A glutamate on a helix, facing a strand that carried a histidine, was the most distinctive residue of this site on an L,D-TPase catalytic domain-containing protein from Streptomycetaceae. The binder was a 117-residue nanobody. All structures and outcomes described here were computational predictions, assessed at the binding interface rather than measured.

Target sequence: MGTRICTASLAATAALTAGLTTTPAHATGPTGPTAPSARDGGTHLLFDKNHRDPADSRVRLVQSGTGKVLADYRAGSGQGGTAGRDECARNKGWVPDGTYRILGHTTRKKGGRDGINGYAIRLADKTCRDGRTRRTALFLHSEMRSDGTQGIAVPGRDSPFRWDGDSDYHSLGCVKLAPADVKHLFAAAERYGWPATLKVVK

Starting nanobody: EVQLVESGGGLVQPGRSLTLSCAASGFTARIYYMGWYRQAPGKQRELVAAIFGDVTLYADSVKGRFTISRDNAKNSIYLQMNSLRPEDTALYYCAAKDDDTGNRYYWGQGTQVTVSS

The two are predicted to dock like this:
Amino acid sequence: MGTRICTASLAATAALTAGLTTTPAHATGPTGPTAPSARDGGTHLLFDKNHRDPADSRVRLVQSGTGKVLADYRAGSGQGGTAGRDECARNKGWVPDGTYRILGHTTRKKGGRDGINGYAIRLADKTCRDGRTRRTALFLHSEMRSDGTQGIAVPGRDSPFRWDGDSDYHSLGCVKLAPADVKHLFAAAERYGWPATLKVVK
Amino acid sequence: EVQLVESGGGLVQPGRSLTLSCAASGFTARIYYMGWYRQAPGKQRELVAAIFGDVTLYADSVKGRFTISRDNAKNSIYLQMNSLRPEDTALYYCAAKDDDTGNRYYWGQGTQVTVSS
Repeated sequence: MGTRICTASLAATAALTAGLTTTPAHATGPTGPTAPSARDGGTHLLFDKNHRDPADSRVRLVQSGTGKVLADYRAGSGQGGTAGRDECARNKGWVPDGTYRILGHTTRKKGGRDGINGYAIRLADKTCRDGRTRRTALFLHSEMRSDGTQGIAVPGRDSPFRWDGDSDYHSLGCVKLAPADVKHLFAAAERYGWPATLKVVK
Repeated sequence: EVQLVESGGGLVQPGRSLTLSCAASGFTARIYYMGWYRQAPGKQRELVAAIFGDVTLYADSVKGRFTISRDNAKNSIYLQMNSLRPEDTALYYCAAKDDDTGNRYYWGQGTQVTVSS
């Protein structure tokens, strides 16, 4: 089963508002100019669902001001079948349509055997089209060890530490890319500017 | 206290080479991203080269002339700059991200590179 890992759907710990506390963590480094600005109005991610084969959908990095596609990758979301195409089907349905704020990214997520590891982009929660079913703990990610390497193949078992094949494009709701593709996406985002949003269409 | 200290800048003639160094210290979380940025007078700061995870990245304007490398034991990166051009004149900054800050950068003070006849 290649679709184990949008674990934090169960850990529906709403990111409780930590209050309005300013944290100095990002200000502890040496002084210098501000971070690089995105060019041409910045970038966004676009997830273009494939209704015929959700495991063969597309994630694109798009230059927002021009609409230019800067990078394009195979991706998948949901478990397939009728329930996998239902954005309101808990733990089966693909990521709901709409625009998501990107909350952050890391290359070394440590989720263990039941979680997300390595390269991950965190997305805001979304209420699906029924107006009441919350989809939470949504990420764009792959399957890898926390250090970004591929684990050992285990015959007859799916592994959260290794991308075993096309079945791994399935998920409980997260957007999944192959390991080399998610690494290339991170490089593209550093080159062209990190996107602030993910737009899920169709 | 987190510090990024650049060195190796200077005045050089076109076509010559320089090596920049950046040493990181004071990080309690793992550094997963280090990179070189530059800012010329009147221009926006731009990425030059970066290393993160097992990926290296170069700006198109320097590819083939500049090489970034990392020494993980010293938490340092280097920028070998060959075939320097007047257009490479800028203040060069080291930047880093760690596991605690996620998508925010720590910055060094910068080291000046001037390429002039």

Residues were numbered sequentially along each chain, not by an antibody scheme. At the start, that glutamate, target E190, formed a salt bridge with binder K97 and hydrogen bonds with binder Y33 and Y105. Each mutant was made from, and compared with, the best design so far, called the parent.

## Mutant 1: D99W/Y106H

The CDR3 mutant D99W/Y106H was expected to be a much weaker binder. In the parent, binder D99 only grazed target T106 and R108, while binder Y106 hydrogen-bonded to the backbone of target A25. The mutant could not be placed reliably on the target, so the cause remained unclear.

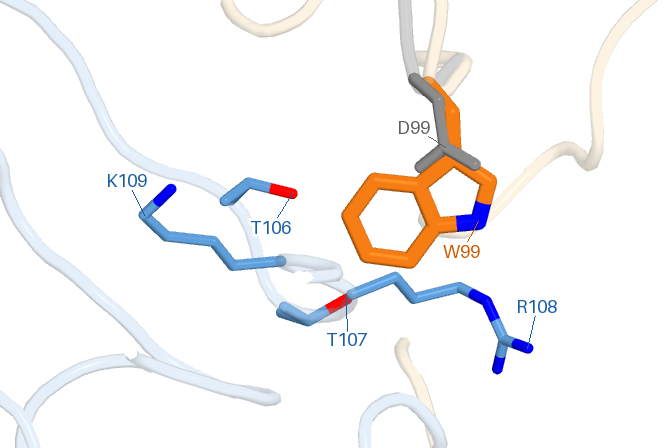
D99W is overlaid on the parent's pose near target T106, T107 and R108, with the old side chain gray, the new one orange and target residues blue. Throughout, dashed lines are the polar contacts of just the one model drawn; only those that persist from model to model count as bonds in the text.

## Mutant 2: A29S/T101Y

With A29S/T101Y, a much stronger binder was expected, and this mutant became the parent. CDR1 position 29 made no consistent contact before or after. In CDR3, T101 had also lacked a partner, but Y101 lay against target G104, H105, T106, R122 and F139. The pose shifted: binder R30 and the backbone of binder D99 gained hydrogen bonds to target T107 and T106, respectively, while some helix contacts were lost. An aromatic ring covering the strands was the likeliest source of the gain, although neither edit was tested alone.

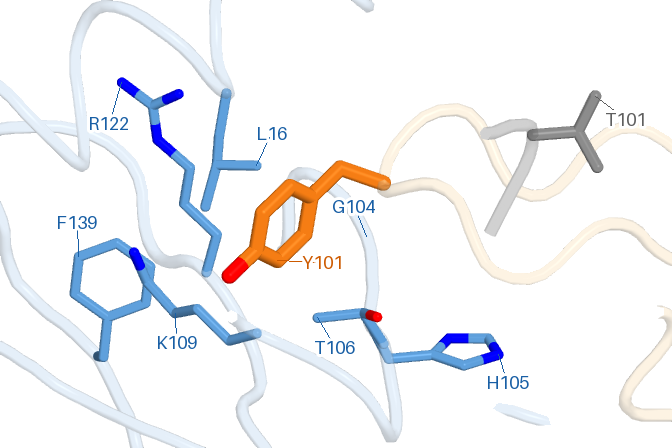
T101Y is shown near target G104, H105, T106, R122 and F139, with the old binder overlaid on the new pose.

## Mutant 3: Y101R/Y106K

Y101R/Y106K gave what was expected to be a far weaker binder. It removed the CDR3 ring lying on the target's strands, along with a tyrosine that merely brushed target T28. No reliable pose emerged, though added positive charge near target R122 may have been unfavorable.

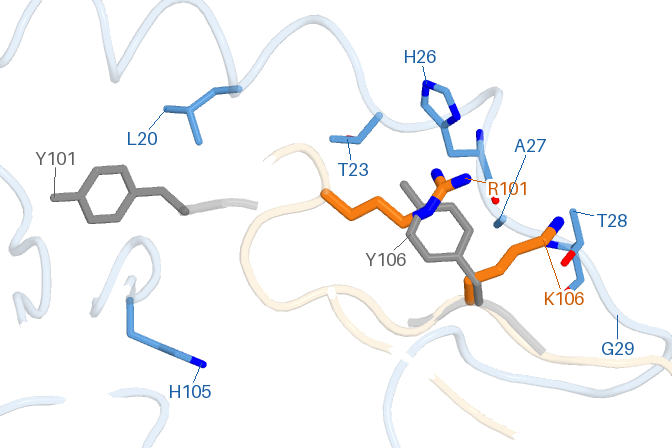
Y101R/Y106K is overlaid on the parent's pose near target H26, A27, T28 and H105.

## Mutant 4: F52L/L57I

The CDR2 edits F52L/L57I left predicted binding about the same, and the parent was kept. Binder F52 had rested against target A187 and E190, whereas L52 met target F186 and A187. Binder I57 still touched target R191 but exchanged target E190 for A187. These conservative edits seemed to redistribute packing along the helix without improving it.

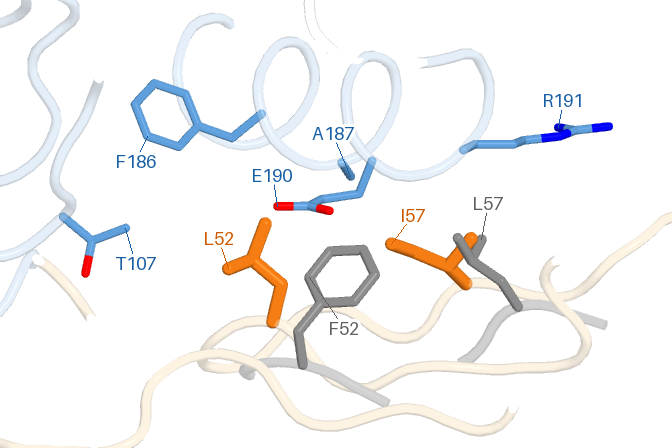
F52L/L57I is shown beside target F186, A187, E190 and R191.

## Mutant 5: F52R/N103W

F52R/N103W was expected to bind much more weakly. In CDR3, N103 had hydrogen-bonded to both the backbone and side chain of target H105, an arrangement that tryptophan could hardly copy. Binder R52 put a charge where phenylalanine had lain against the target helix. With no trustworthy model of the complex, either edit could have been responsible.

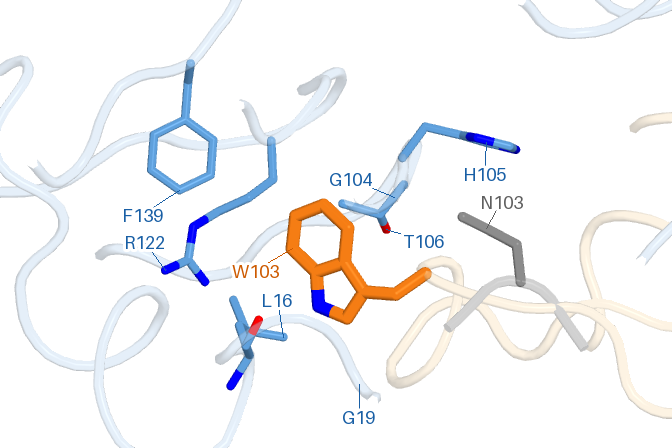
N103W is shown with target G104, H105, T106 and R122.

## Mutant 6: R30S/Y101E

A weaker binder was expected from R30S/Y101E. In CDR1, S30 lost the arginine's hydrogen bond to target T107 and scarcely reached target R108. Binder E101 formed a salt bridge with target R122 but gave up the tyrosine's other contacts, and in the shifted pose binder D99 lost hydrogen bonds to target T106 and T107. The new charge pair apparently could not repay these combined losses.

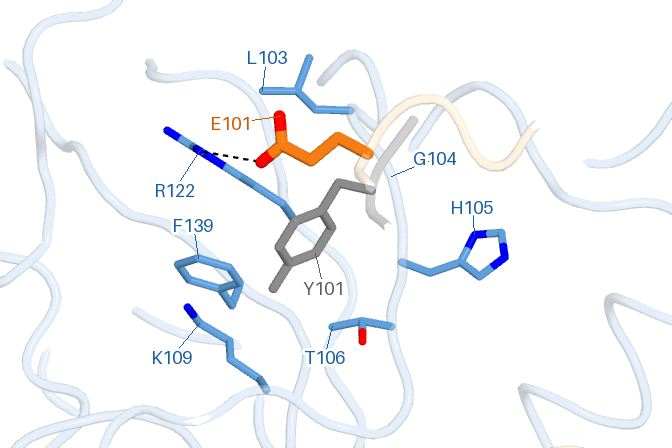
Y101E is shown near target H105, T106, R122 and F139.

## Mutant 7: F52L/G53N

F52L/G53N, in CDR2, was expected to be a stronger binder and was carried forward as the parent. Where binder F52 had contacted target A187 and E190, L52 settled against target Y119 and F186. Binder G53 had made no lasting contact, but the amide of N53 hydrogen-bonded to target T107 and Y119, both hydroxyl-bearing residues. Binder Y32 also gained a hydrogen bond to target H105, while binder L57 loosened from the helix. Since F52L had appeared in the neutral mutant 4, the asparagine or its pairing with leucine probably made the difference.

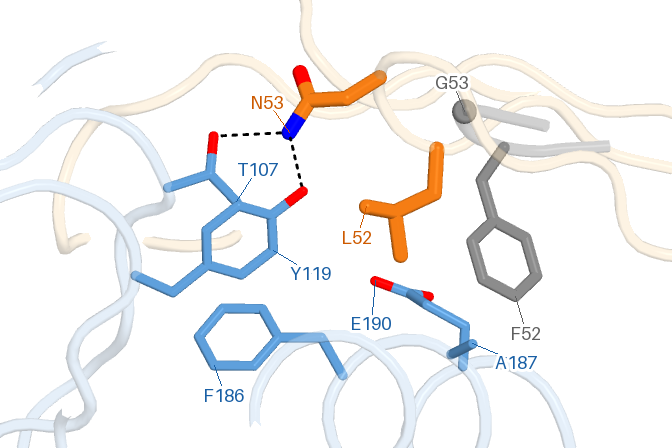
F52L/G53N is shown with target T107, Y119 and F186.

## Mutant 8: Y33I/Y101E

Predicted binding was far weaker after Y33I/Y101E. In CDR1, I33 packed against target E190 as the tyrosine had. Binder E101, however, kept none of the ring's contacts with target G104, H105, T106 and R122, and this time formed no salt bridge. Uncovering the strands was thus a plausible cause, though a cost from Y33I could not be excluded.

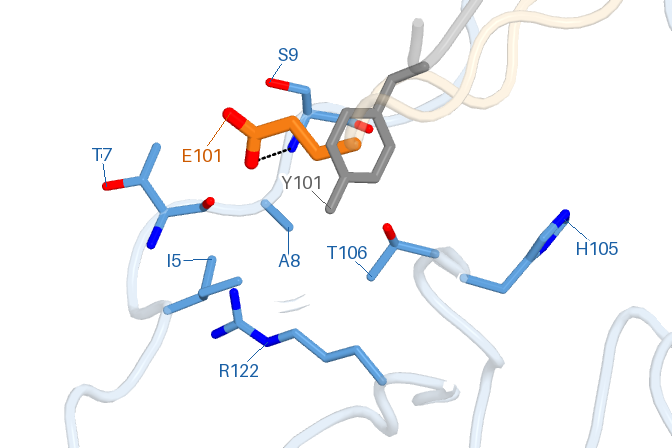
Y101E is shown near target H105, T106 and R122.

## Mutant 9: N53Y/L57V

The CDR2 pair N53Y/L57V was expected to make a much weaker binder. Binder Y53 kept a hydrogen bond to target T107 but only packed against target Y119, losing the asparagine's bond to it. Binder V57 touched target A187, which leucine had barely reached, and binder R30 lost contact with target R108. Tyrosine may have been too long to bridge the two target hydroxyls.

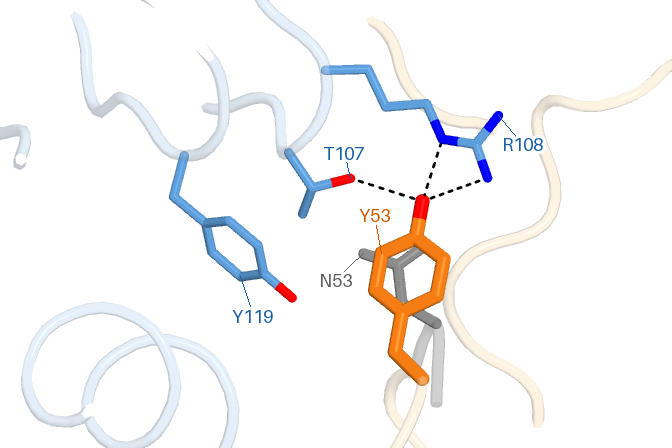
N53Y is shown beside target T107, R108 and Y119.

## Mutant 10: Y32W/L52Y

For Y32W/L52Y, the expectation was much weaker binding. In CDR1, W32 lay against target H105 and T107 but lacked the tyrosine's hydrogen bond to the histidine. In CDR2, Y52 only skimmed target Y119 and F186, where leucine had packed. Binder D99 also lost its hydrogen bonds to target T106 and T107, suggesting that the added bulk disturbed neighboring contacts.

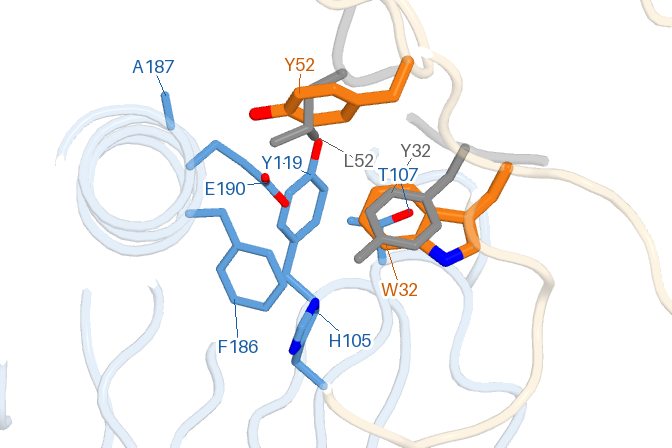
Y32W/L52Y is shown with target H105, T107, Y119 and F186.

## Mutant 11: Y33A/N103Y

Y33A/N103Y was expected to weaken binding greatly. Binder A33 no longer reached target E190, and binder Y103 touched target H105 without the asparagine's hydrogen bonds. The pose shifted, and binder Y32 lost its own bond to that histidine. Both the shortened side chain and the missing amide could have contributed.

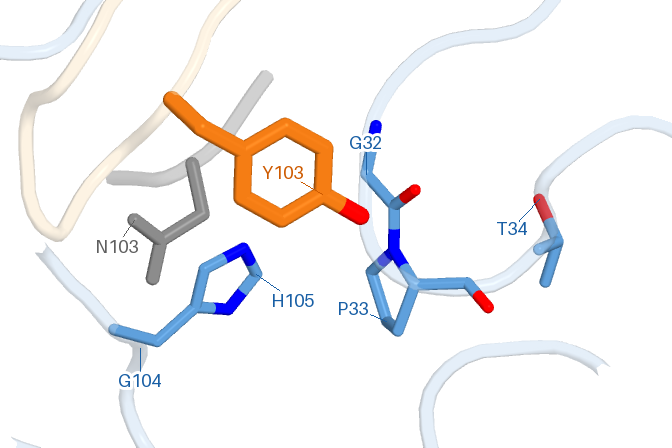
N103Y is shown near target P33, G104 and H105.

## Mutant 12: N53Y/Y58Q

A far weaker binder was predicted for N53Y/Y58Q. Binder Y53 again bonded to target T107 but not Y119. Further along CDR2, the backbone of Y58 had hydrogen-bonded to target R191, which Q58 hardly contacted. The resemblance to mutant 9 supported a role for the asparagine bridge without isolating it.

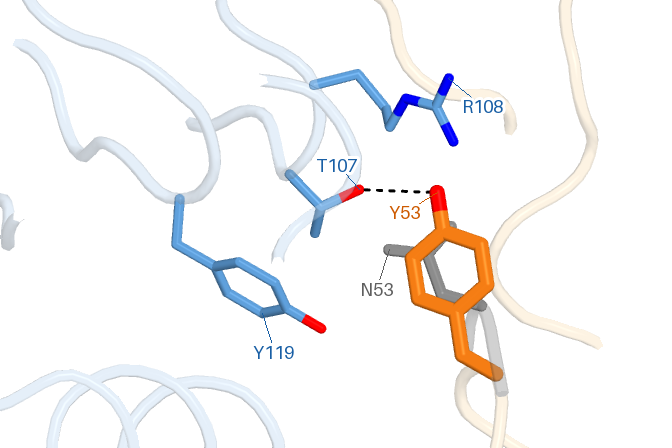
N53Y is shown with target T107, R108 and Y119.

## Mutant 13: K97E/N103G

With K97E/N103G in CDR3, the nanobody was expected to bind much more weakly. Binder K97 had linked strand and helix through a hydrogen bond to target H105 and a salt bridge with target E190. No dependable pose was obtained, but glutamate would presumably repel target E190, and glycine removed the amide that had engaged target H105.

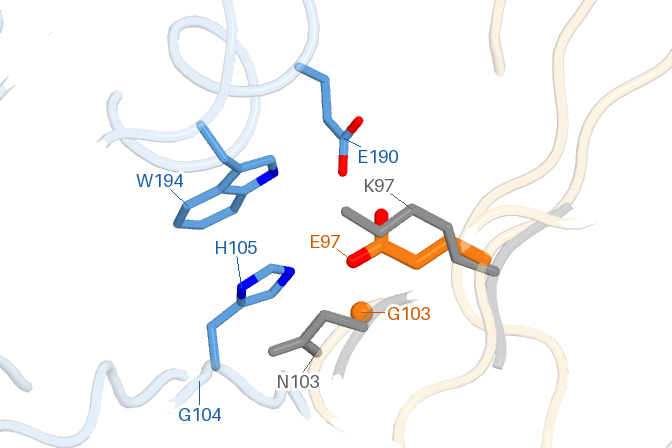
K97E/N103G is overlaid on the parent's pose near target G104, H105, E190 and W194.

## Mutant 14: N53Y/N103H

N53Y/N103H was expected to be a far weaker binder. Rings replaced both the CDR2 amide bonded to target T107 and Y119 and the CDR3 amide bonded to target H105. They may have fitted these polar sites poorly, but the mutant's placement was too uncertain to tell.

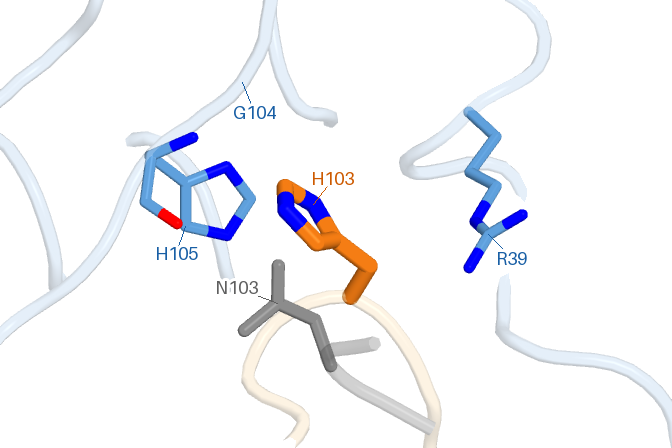
N103H is shown near target R39, G104 and H105.

## Mutant 15: K97L/D99E

Much weaker binding was expected of K97L/D99E. Leucine could reproduce neither of binder K97's polar links to target H105 and E190. Binder D99 had hydrogen-bonded to target T106 and T107, and glutamate, though equally charged, may have been too long for that geometry. No credible pose was available to distinguish these explanations.

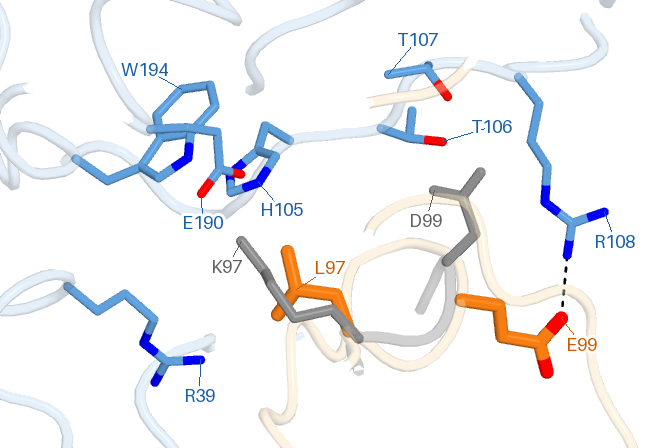
K97L/D99E is overlaid on the parent's pose near target H105, T106, T107 and E190.

## The final design and the target's preferences

The best design was mutant 7, which carried A29S/F52L/G53N/T101Y. It was expected to be a much stronger binder than the starting nanobody, and its interface was predicted with moderate confidence.

Final sequence: EVQLVESGGGLVQPGRSLTLSCAASGFTSRIYYMGWYRQAPGKQRELVAAILNDVTLYADSVKGRFTISRDNAKNSIYLQMNSLRPEDTALYYCAAKDDDYGNRYYWGQGTQVTVSS

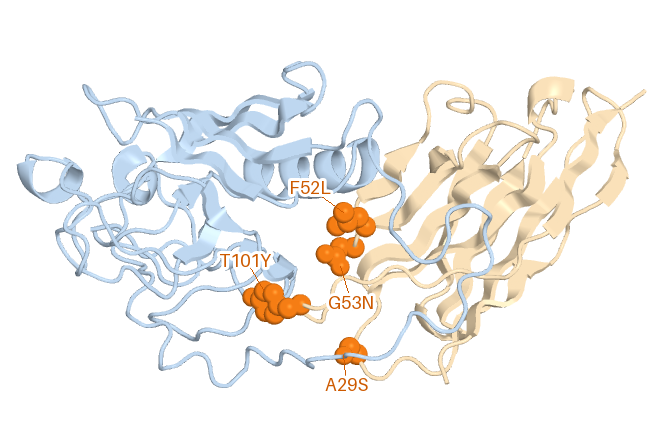
The final complex is shown with the target pale blue, the binder pale orange and side chains that differ from the start as orange spheres.

Because edits always came in pairs, the preferences of single positions remained inferences. In CDR3, the predictions favored an aromatic Y101 covering target G104 to T106 and R122, a positive K97 between target H105 and E190, and short polar side chains at D99 and N103 bonding along target H105 to T107. In CDR2, they favored a compact hydrophobic L52 against target Y119 and F186, beside an N53 amide bridging target T107 and Y119. In CDR1, R30, Y32 and Y33 engaged target T107, H105 and E190, respectively, while the unedited framework residues Y37 and W107 rested on the target loop around P36.

The predictions disfavored mutants that put a charge at binder position 101, removed the positive charge at 97, enlarged 32 and 52 together, or replaced the asparagine at 53 or 103 with a ring. Overall, they favored one broad aromatic contact on the target's strands, surrounded by closely fitted hydrogen bonds.